How does a small helical protein hold on to a surface that mixes greasy side chains with polar groups? Covering methionine, leucine or an aromatic ring is usually favorable, but covering a polar group has a cost unless a new partner replaces its water. Here the surface belongs to NapF, a ferredoxin-type protein from Kistimonas, and the sequence may represent just one domain.

Target: MSQEELASPARRAFFRRFALKEETIEIPESDSPRPPWARNNREFLALCDSCHMCIDACPERILRASDESHAALQGKPVLNIDYGYCTFCAECVSVCPTGALDSQKGYASLPLRPTLTTRCQAEMGMACNLCAEACSKDAITADGLSAPVIQTDSCNGCGACAFSCLSSTIKMTRISNT

Starting binder: QRLRELASRYLEEAESEGASEDLEAEFLYLVEKILERYENSPYFSEERAIKQLEKLKEIFEEAVEEERRRRQ

Folding the sequences together gives this model.
């Protein structure tokens, strides 16, 4: 069918609305990060069948089923690192039956970076370097007497520093995609 | 419960260790933070809370020794 058959103003407006409608149909995005090695959002949602094998396999118990209300998101695995951290042990990717988590297509990283939310205990008189000791990427410099310096370019998002912080001064914050 | 008994013991021991008021107050604050974390989350086990409390005690004792050295 040629474009001239669609040239009438009403017909063009009709197809423009359909094209815009199709272009504006968006795949939902979770507010919570996914397990490491998750494919991009479109592929993850197409492949993940909510089997929960990754949740059951995580030895750190940092994965839970999403309770988000959108049907495409509900039940999908998401991180909860408030009470643990990721060791990048790969148990989650090894048990994924659909490839929604994939060691070739995803990365051994999480979209989280540490942020200091309140004053650090080292600044309060108790020398502390627990966050630097916990960081396997050597991304944190701590002299024990002042707030730590965090080099986010070196960070893999594991959450160990936040978990180790006794005062909960360090919080893992989601970073934007790039 | 075991966590509260340990915390109570550590608070009593801290009073007798000769820490400055600021250092003791910070220790008490952190003990409370650990207990609150345990009470507010079903996922934060008593065992993890005890480990954090024990680590906090180690850090506190090192800080008390450092204060004592500075006075000499």
């Amino acid at each position: 069918m040629s474009q001239e058959e669609l040239a009438s103003p009403a017909r063009r407006a009709f197809f423009r609305r359909f094209a815009l409608k199709e272009e504006t149909i968006e795949i939902p995005e979770s507010d919570s990060p996914r397990p490491p090695w998750a494919r991009n959002n479109r592929e993850f949602l197409a492949l993940c069948d909510s089997c929960h094998m990754c949740i059951d396999a995580c030895p750190e118990r940092i994965l839970r089923a999403s309770d988000e209300s959108h049907a495409a998101l509900q039940g999908k695995p998401v991180l909860n690192i408030d009470y643990g951290y990721c060791t990048f042990c790969a148990e989650c990717v090894s048990v994924c039956p659909t490839g929604a988590l994939d060691s070739q297509k995803g990365y051994a990283s999480l979209p989280l970076r540490p942020t200091l939310t309140t004053r650090c205990q080292a600044e309060m008189g108790m020398a502390c370097n627990l966050c630097a000791e916990a960081c396997s990427k050597d991304a944190i410099t701590a002299d024990g007497l002042s707030a730590p310096v965090i080099q986010t370019d070196s960070c893999n998002g594991c959450g160990a520093c936040a978990f180790s912080c006794l005062s909960s001064t360090i919080k893992m914050t989601r970073i934007s995609n790039t | 419960q075991r966590l509260r008994e340990l915390a109570s013991r550590y608070l009593e021991e801290a009073e007798s260790e000769g820490a400055s008021e600021d250092l003791e107050a910070e220790f008490l604050y952190l003990v409370e933070k650990i207990l609150e974390r345990y009470e507010n989350s079903p996922y934060f086990s008593e065992e993890r809370a005890i480990k954090q409390l024990e680590k906090l005690k180690e850090i506190f004792e090192e800080a008390v020794e450092e204060e004592r050295r500075r006075r000499q």

The structures and binding outcomes below are all computed, and no affinity measurement backs them. Each trial alters the working design, meaning the best binder so far. At first this is the 72-residue starting binder, which has no reliable placement on the target.

Trial 1. What follows from changing leucine 23 to serine in the binder's second helix, with glutamine 52 to tryptophan and alanine 63 to glycine in its third? None has established contacts.

Prediction: The variant is expected to be a weaker binder and is dropped. Its placement stays uncertain, so contacts cannot explain why.

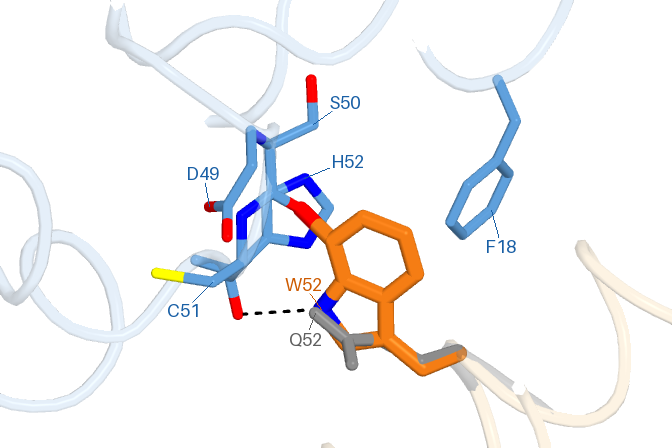
Glutamine 52 to tryptophan, overlaid near target Phe18 and His52, with the old side chain gray, the new orange and target residues blue. Throughout, dashed lines are the polar contacts of just the one model drawn; a bond that most other predictions lack is treated as absent in the text.

Trial 2. What about tyrosine 29 to phenylalanine and arginine 37 to leucine in the second helix, with isoleucine 59 to valine and alanine 63 to methionine in the third? Their partners are likewise unknown.

Prediction: The modelled interface deteriorates, and the starting binder stays. The added nonpolar character yields no dependable pose.

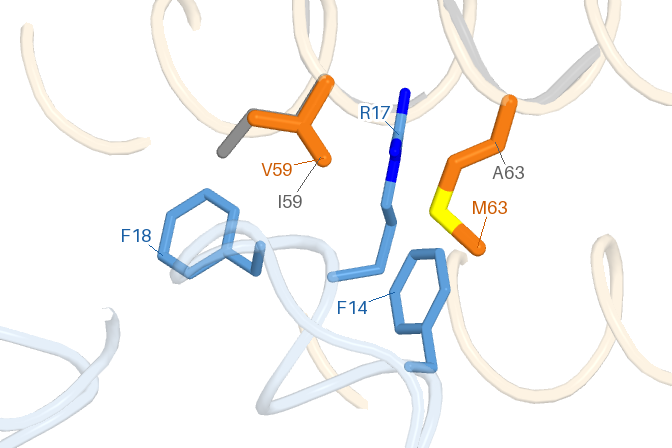
Isoleucine 59 to valine and alanine 63 to methionine, overlaid near target Phe14, Arg17 and Phe18.

Trial 3. How does the binder take phenylalanine 27 to valine, arginine 37 to tyrosine, phenylalanine 44 to valine in the loop between those helices, and phenylalanine 60 to aspartate, again without known contacts?

Prediction: Weaker binding is expected, still without a settled pose, and the changes are discarded. Losing so many aromatic rings might loosen the binder's core.

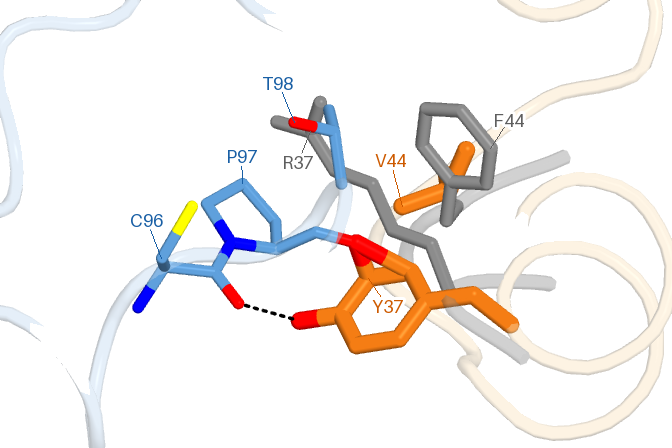
Arginine 37 to tyrosine and phenylalanine 44 to valine, overlaid near target Cys96, Pro97 and Thr98.

Trial 4. What comes of glutamate 26 to alanine and isoleucine 59 to glutamate, neither yet with a defined partner?

Prediction: The modelled interface improves greatly, giving a new working design with a credible pose. Ala26 rests against target Met124, while Glu59 only grazes target Gln121, Met126 and Ala127. Removing a charge beside methionine plausibly helps, though the changes are not tested separately.

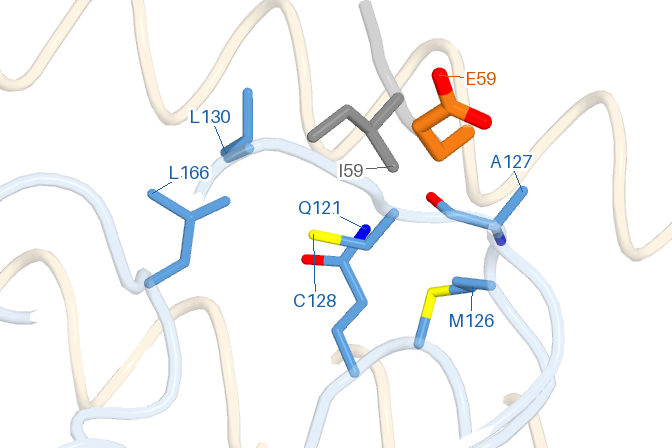
Isoleucine 59 to glutamate near target Gln121, Met126 and Ala127.

Trial 5. Lys33 brushes target Leu166, Ser167 and Ser168, and Pro42 in the loop leans on target Tyr83. What if we change lysine 33 to leucine and proline 42 to isoleucine?

Prediction: A much weaker binder is expected, with no reliable placement, so neither change stays. Leucine may suit the serines poorly, or the loop may need proline's rigidity.

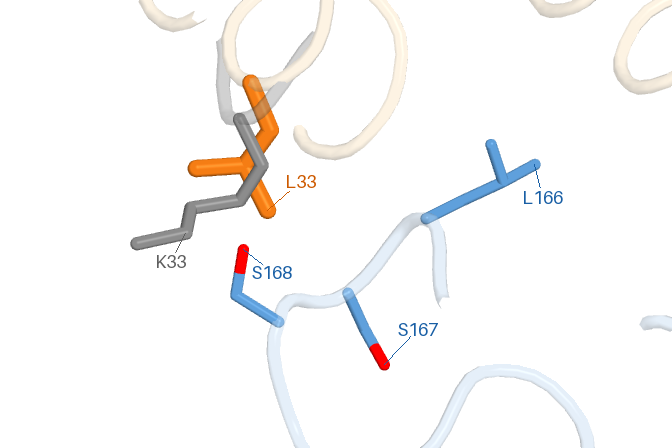
Lysine 33 to leucine near target Leu166, Ser167 and Ser168.

Trial 6. Leu30 sits against target Gln121, Met124, Met126 and Ser167, while Ala63 skims target Gly125 and Met126. What do leucine 30 to threonine and alanine 63 to asparagine do?

Prediction: The modelled interface improves, and both carry forward. Thr30 meets target Leu166 and Ser167. Asn63 packs against target Met126 and Ala127 and hydrogen-bonds to the Ala127 backbone. Binder Ala26 and Phe27 now reach Met126, perhaps because threonine leaves more room, although Arg37 loses its hydrogen bonds to the target backbone.

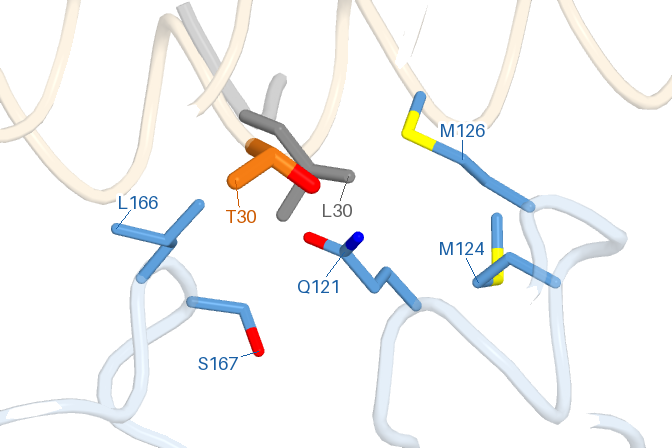
Leucine 30 to threonine among target Gln121, Met124, Met126, Leu166 and Ser167.

Trial 7. What happens with alanine 26 to valine, tyrosine 29 to glutamate, isoleucine 34 to methionine and asparagine 63 to tyrosine? On the target, Ala26 touches Met124 and Met126, Tyr29 touches Met124 and hydrogen-bonds to Thr118 and the Arg119 backbone, Ile34 grazes Leu166, and Asn63 bonds to Ala127.

Prediction: The modelled interface deteriorates sharply, leaving no trustworthy pose, and the set is dropped. Replacing Tyr29 and Asn63 may remove important anchors.

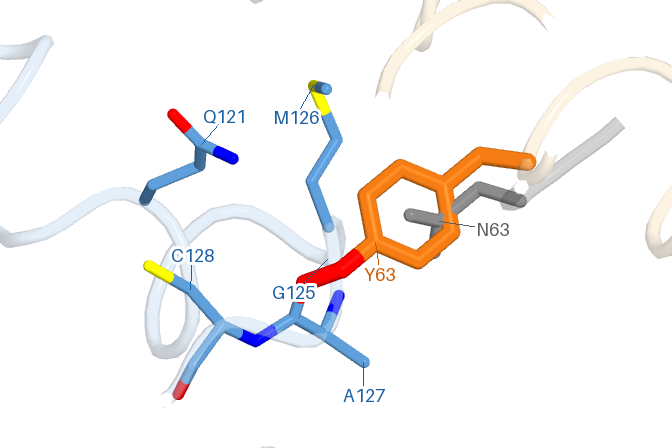
Asparagine 63 to tyrosine near target Gly125, Met126 and Ala127.

Trial 8. Leu23 contacts target Met126, Tyr43 contacts target Tyr83, and Gln52 lies on target Leu166 while bonding to the Phe163 backbone. How do leucine 23 to tyrosine, tyrosine 43 to phenylalanine and glutamine 52 to serine fare?

Prediction: This variant is expected to bind more weakly and is set aside. Tyr23 adds target Gly125 and Phe43 adds target Asp82, but Ser52 scarcely reaches Leu166 and loses the hydrogen bond. Binder Phe27 and Leu56 also leave Met126. Thinner nonpolar cover is a likely cause.

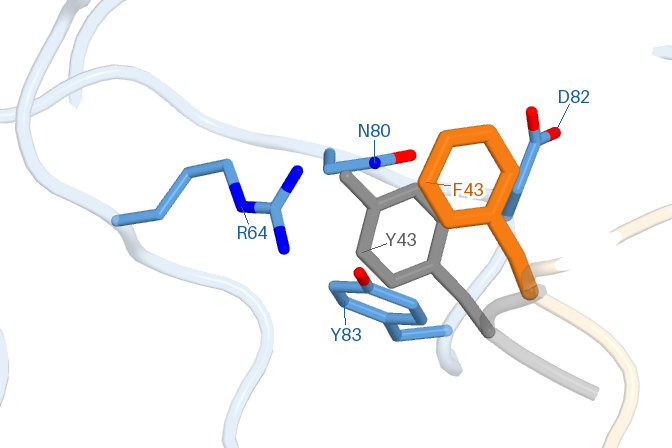
Tyrosine 43 to phenylalanine near target Asp82 and Tyr83.

Trial 9. What of aspartate 22 to glutamate, serine 41 to threonine, lysine 55 to aspartate and leucine 56 to phenylalanine? Asp22 grazes target Met124 and Ser41 has no steady partner. Lys55 lies against target Leu130 and Leu166, and Leu56 against Met126 and Leu166.

Prediction: Far weaker binding is expected, the pose becomes uncertain, and the working design stands. Aspartate lacks lysine's long hydrocarbon stem for covering leucines, and phenylalanine may crowd the interface.

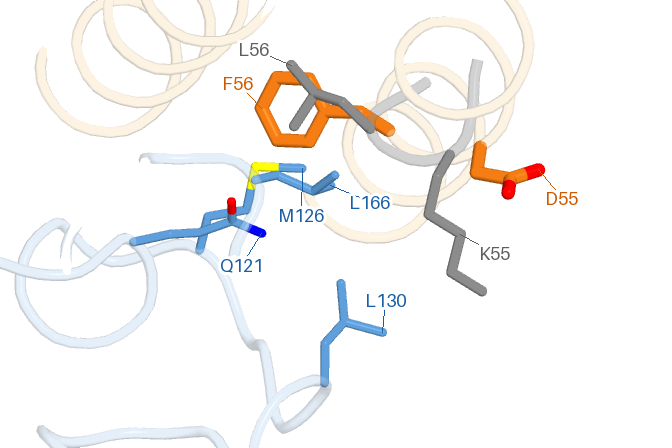
Leucine 56 to phenylalanine and lysine 55 to aspartate near target Met126, Leu130 and Leu166.

Trial 10. Tyr43 and Gln52 keep the partners described above, and Glu59 lightly touches target Gln121, Met126, Ala127, Cys128 and Leu130. What results from tyrosine 43 to glutamate, glutamine 52 to methionine and glutamate 59 to leucine?

Prediction: A stronger binder is expected, and it becomes the working design. Leu59 settles against target Met126 and Cys128, probably suiting these sulfur-bearing residues better than a charge does. Met52 covers target Leu166, while binder Arg48 takes up bonding to the Phe163 backbone. Glu43 stays on target Tyr83 and hydrogen-bonds to Asn80.

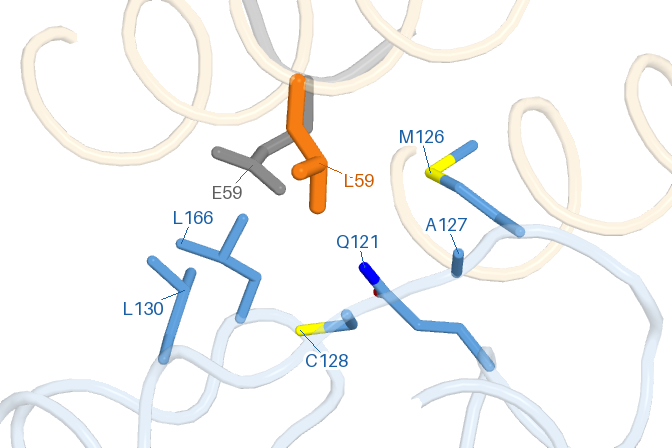
Glutamate 59 to leucine near target Met126, Cys128 and Leu130.

Trial 11. Arg4, in the first helix, has no steady target contact, and Ala26 touches target Met124 and Met126. What is the effect of arginine 4 to tyrosine with alanine 26 to valine?

Prediction: The modelled interface is essentially unchanged, so neither is kept. Tyr4 finds no partner. Val26 adds target Gln121, but hydrogen bonds from binder Tyr29 to the Arg119 backbone and Thr30 to Gln121 disappear, possibly cancelling the gain.

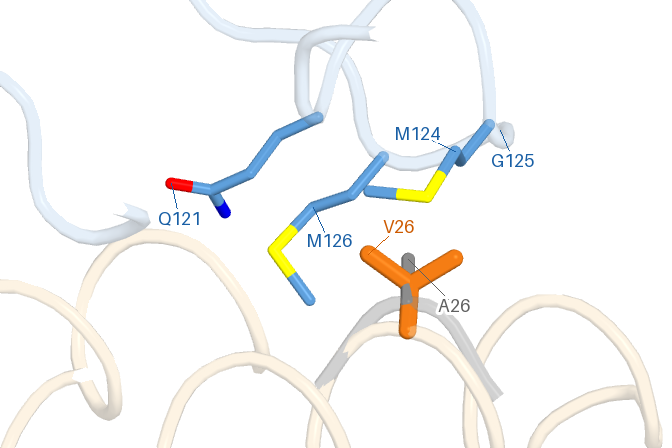
Alanine 26 to valine near target Gln121, Met124 and Met126.

Trial 12. What if alanine 26 to valine comes with glutamate 43 to tyrosine, phenylalanine 44 to leucine and arginine 48 to lysine? Ala26 touches the target methionines, Glu43 meets target Asn80 and Tyr83, Phe44 has no steady partner, and Arg48 holds target Phe163.

Prediction: The modelled interface improves, and all four carry forward. Val26 makes the same trade as before. Tyr43 rests on target Arg64 and Tyr83, Leu44 joins it on Tyr83, and Lys48 hydrogen-bonds to that residue's backbone. Binder Arg37 regains its bonds to the target backbone at Phe163 and Cys165, and Met52 reaches Phe163. Given trial 11, the gain probably arises around the loop.

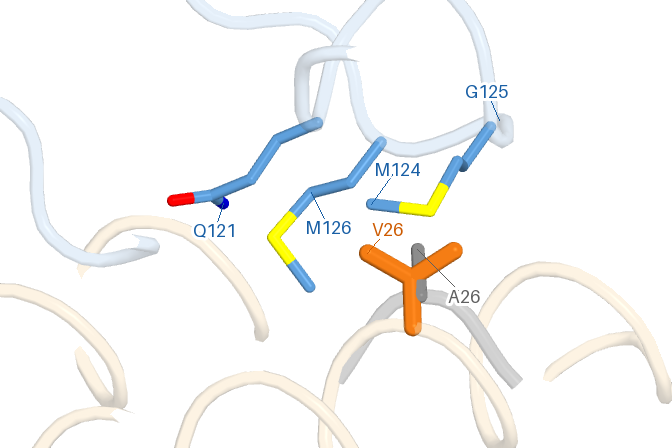
Alanine 26 to valine beside target Gln121, Met124 and Met126.

Trial 13. Tyr43 and Leu44 flank target Tyr83, Ile50 has no steady partner, and Asn63 holds target Met126 and Ala127. What follows from tyrosine 43 to glutamate, leucine 44 to proline, isoleucine 50 to valine and asparagine 63 to glutamate?

Prediction: The variant is expected to be a weaker binder and is not kept. Glu43 and Pro44 only brush Tyr83, although nearby binder residues move onto it. Glu63 keeps the backbone bond but stops packing against Ala127, and Leu59 leaves Met126. Looser packing may explain the decline.

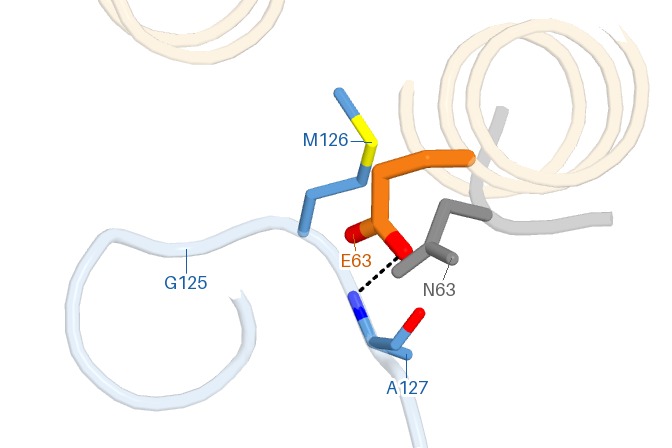
Asparagine 63 to glutamate near target Gly125, Met126 and Ala127.

Trial 14. Val26 spans target Gln121, Met124 and Met126, and Ile34 rests on target Leu166. How do valine 26 to alanine and isoleucine 34 to glutamine compare?

Prediction: The modelled interface deteriorates, so both are dropped. Ala26 retains only Met124. Gln34 touches Leu166 and bonds to its backbone, and Tyr29 regains its bond to target Arg119. However, binder Met52 and Lys55 leave Leu166, and Leu59 leaves Met126. The added hydrogen bonds apparently cannot repay the lost packing.

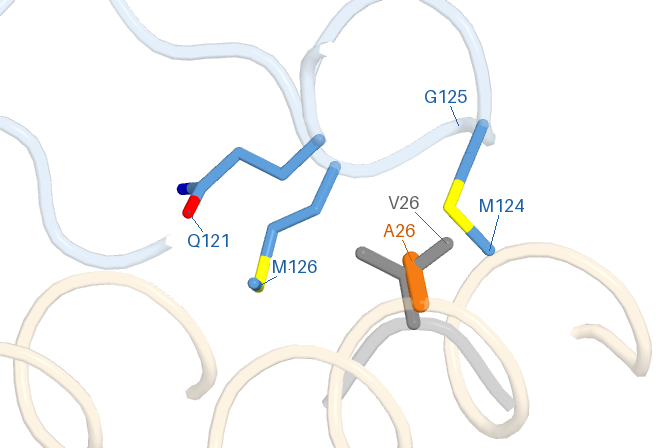
Valine 26 to alanine near target Gln121, Met124 and Met126.

Trial 15. What about leucine 23 to glutamine, valine 26 to aspartate, threonine 30 to aspartate and lysine 48 to leucine? Leu23 and Val26 cover target Met126, Thr30 meets target Leu166 and Ser167, and Lys48 bonds to target Tyr83.

Prediction: Much weaker binding is expected, with no dependable pose, and the working design remains. Charges against nonpolar side chains are probably costly, and leucine cannot supply lysine's hydrogen bond.

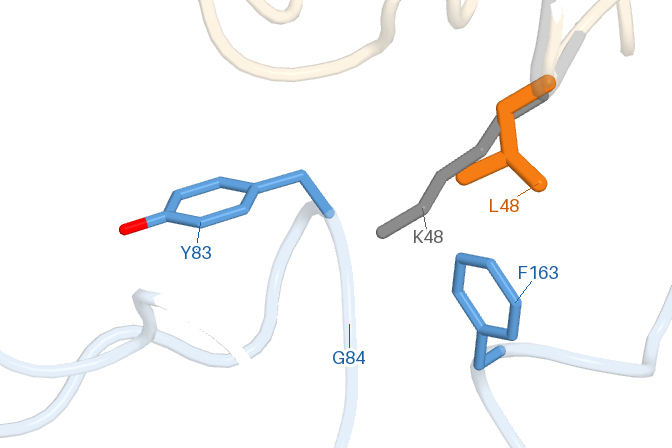
Lysine 48 to leucine, overlaid near target Tyr83, Gly84 and Phe163.

Trial 16. With Val26 on the target methionines, Thr30 on target Leu166 and Ser167, and Asn63 bonded to target Ala127, what do valine 26 to threonine, threonine 30 to tyrosine and asparagine 63 to phenylalanine bring?

Prediction: The modelled interface deteriorates severely, its pose is unresolved, and the changes are discarded. The rings may be too bulky, and phenylalanine's side chain cannot make the bond to Ala127.

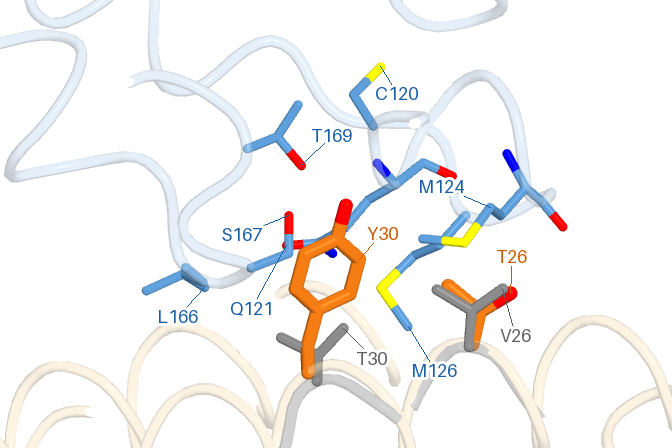
Valine 26 to threonine and threonine 30 to tyrosine, overlaid near target Gln121, Met124, Met126 and Leu166.

The best design overall comes from trial 12. It has a confident modelled interface and is expected to be a far stronger binder than the start.

Final binder: QRLRELASRYLEEAESEGASEDLEAVFLYTVEKILERYENSPYLSEEKAIKMLEKLKELFEENVEEERRRRQ

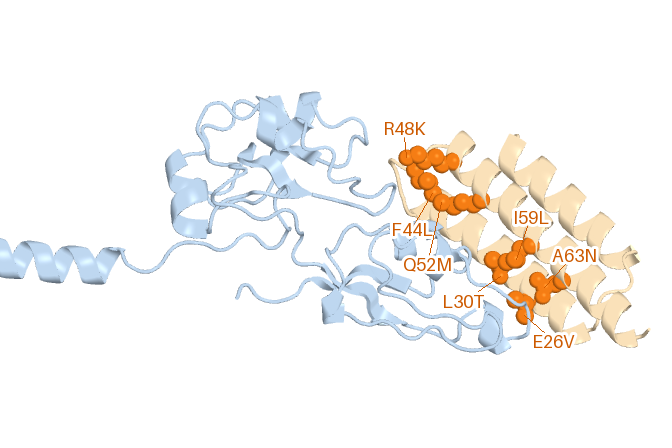
The final complex, with the target pale blue, the binder pale orange and side chains that differ from the start as orange spheres.

What does this target want? Because the changes come in groups, each preference is an inference. The predictions favor nonpolar cover for target Met124, Met126 and Leu166. Binder Leu23, Val26, Phe27, Leu56, Leu59 and Phe60 surround Met126, Tyr29 joins Val26 on Met124, and Ile34, Met52 and the stem of Lys55 cover Leu166 alongside a compact Thr30. In the binder's loop, they favor Tyr43 and Leu44 against target Tyr83. They also favor hydrogen-bond donors that reach the target backbone: Arg37 to Phe163 and Cys165, Lys48 to Tyr83, and Asn63 to Ala127. The modelled results argue against acidic residues at binder positions 26, 29, 30 and 55, aromatic rings at 30, 56 and 63, and gaining a hydrogen bond at the expense of packing.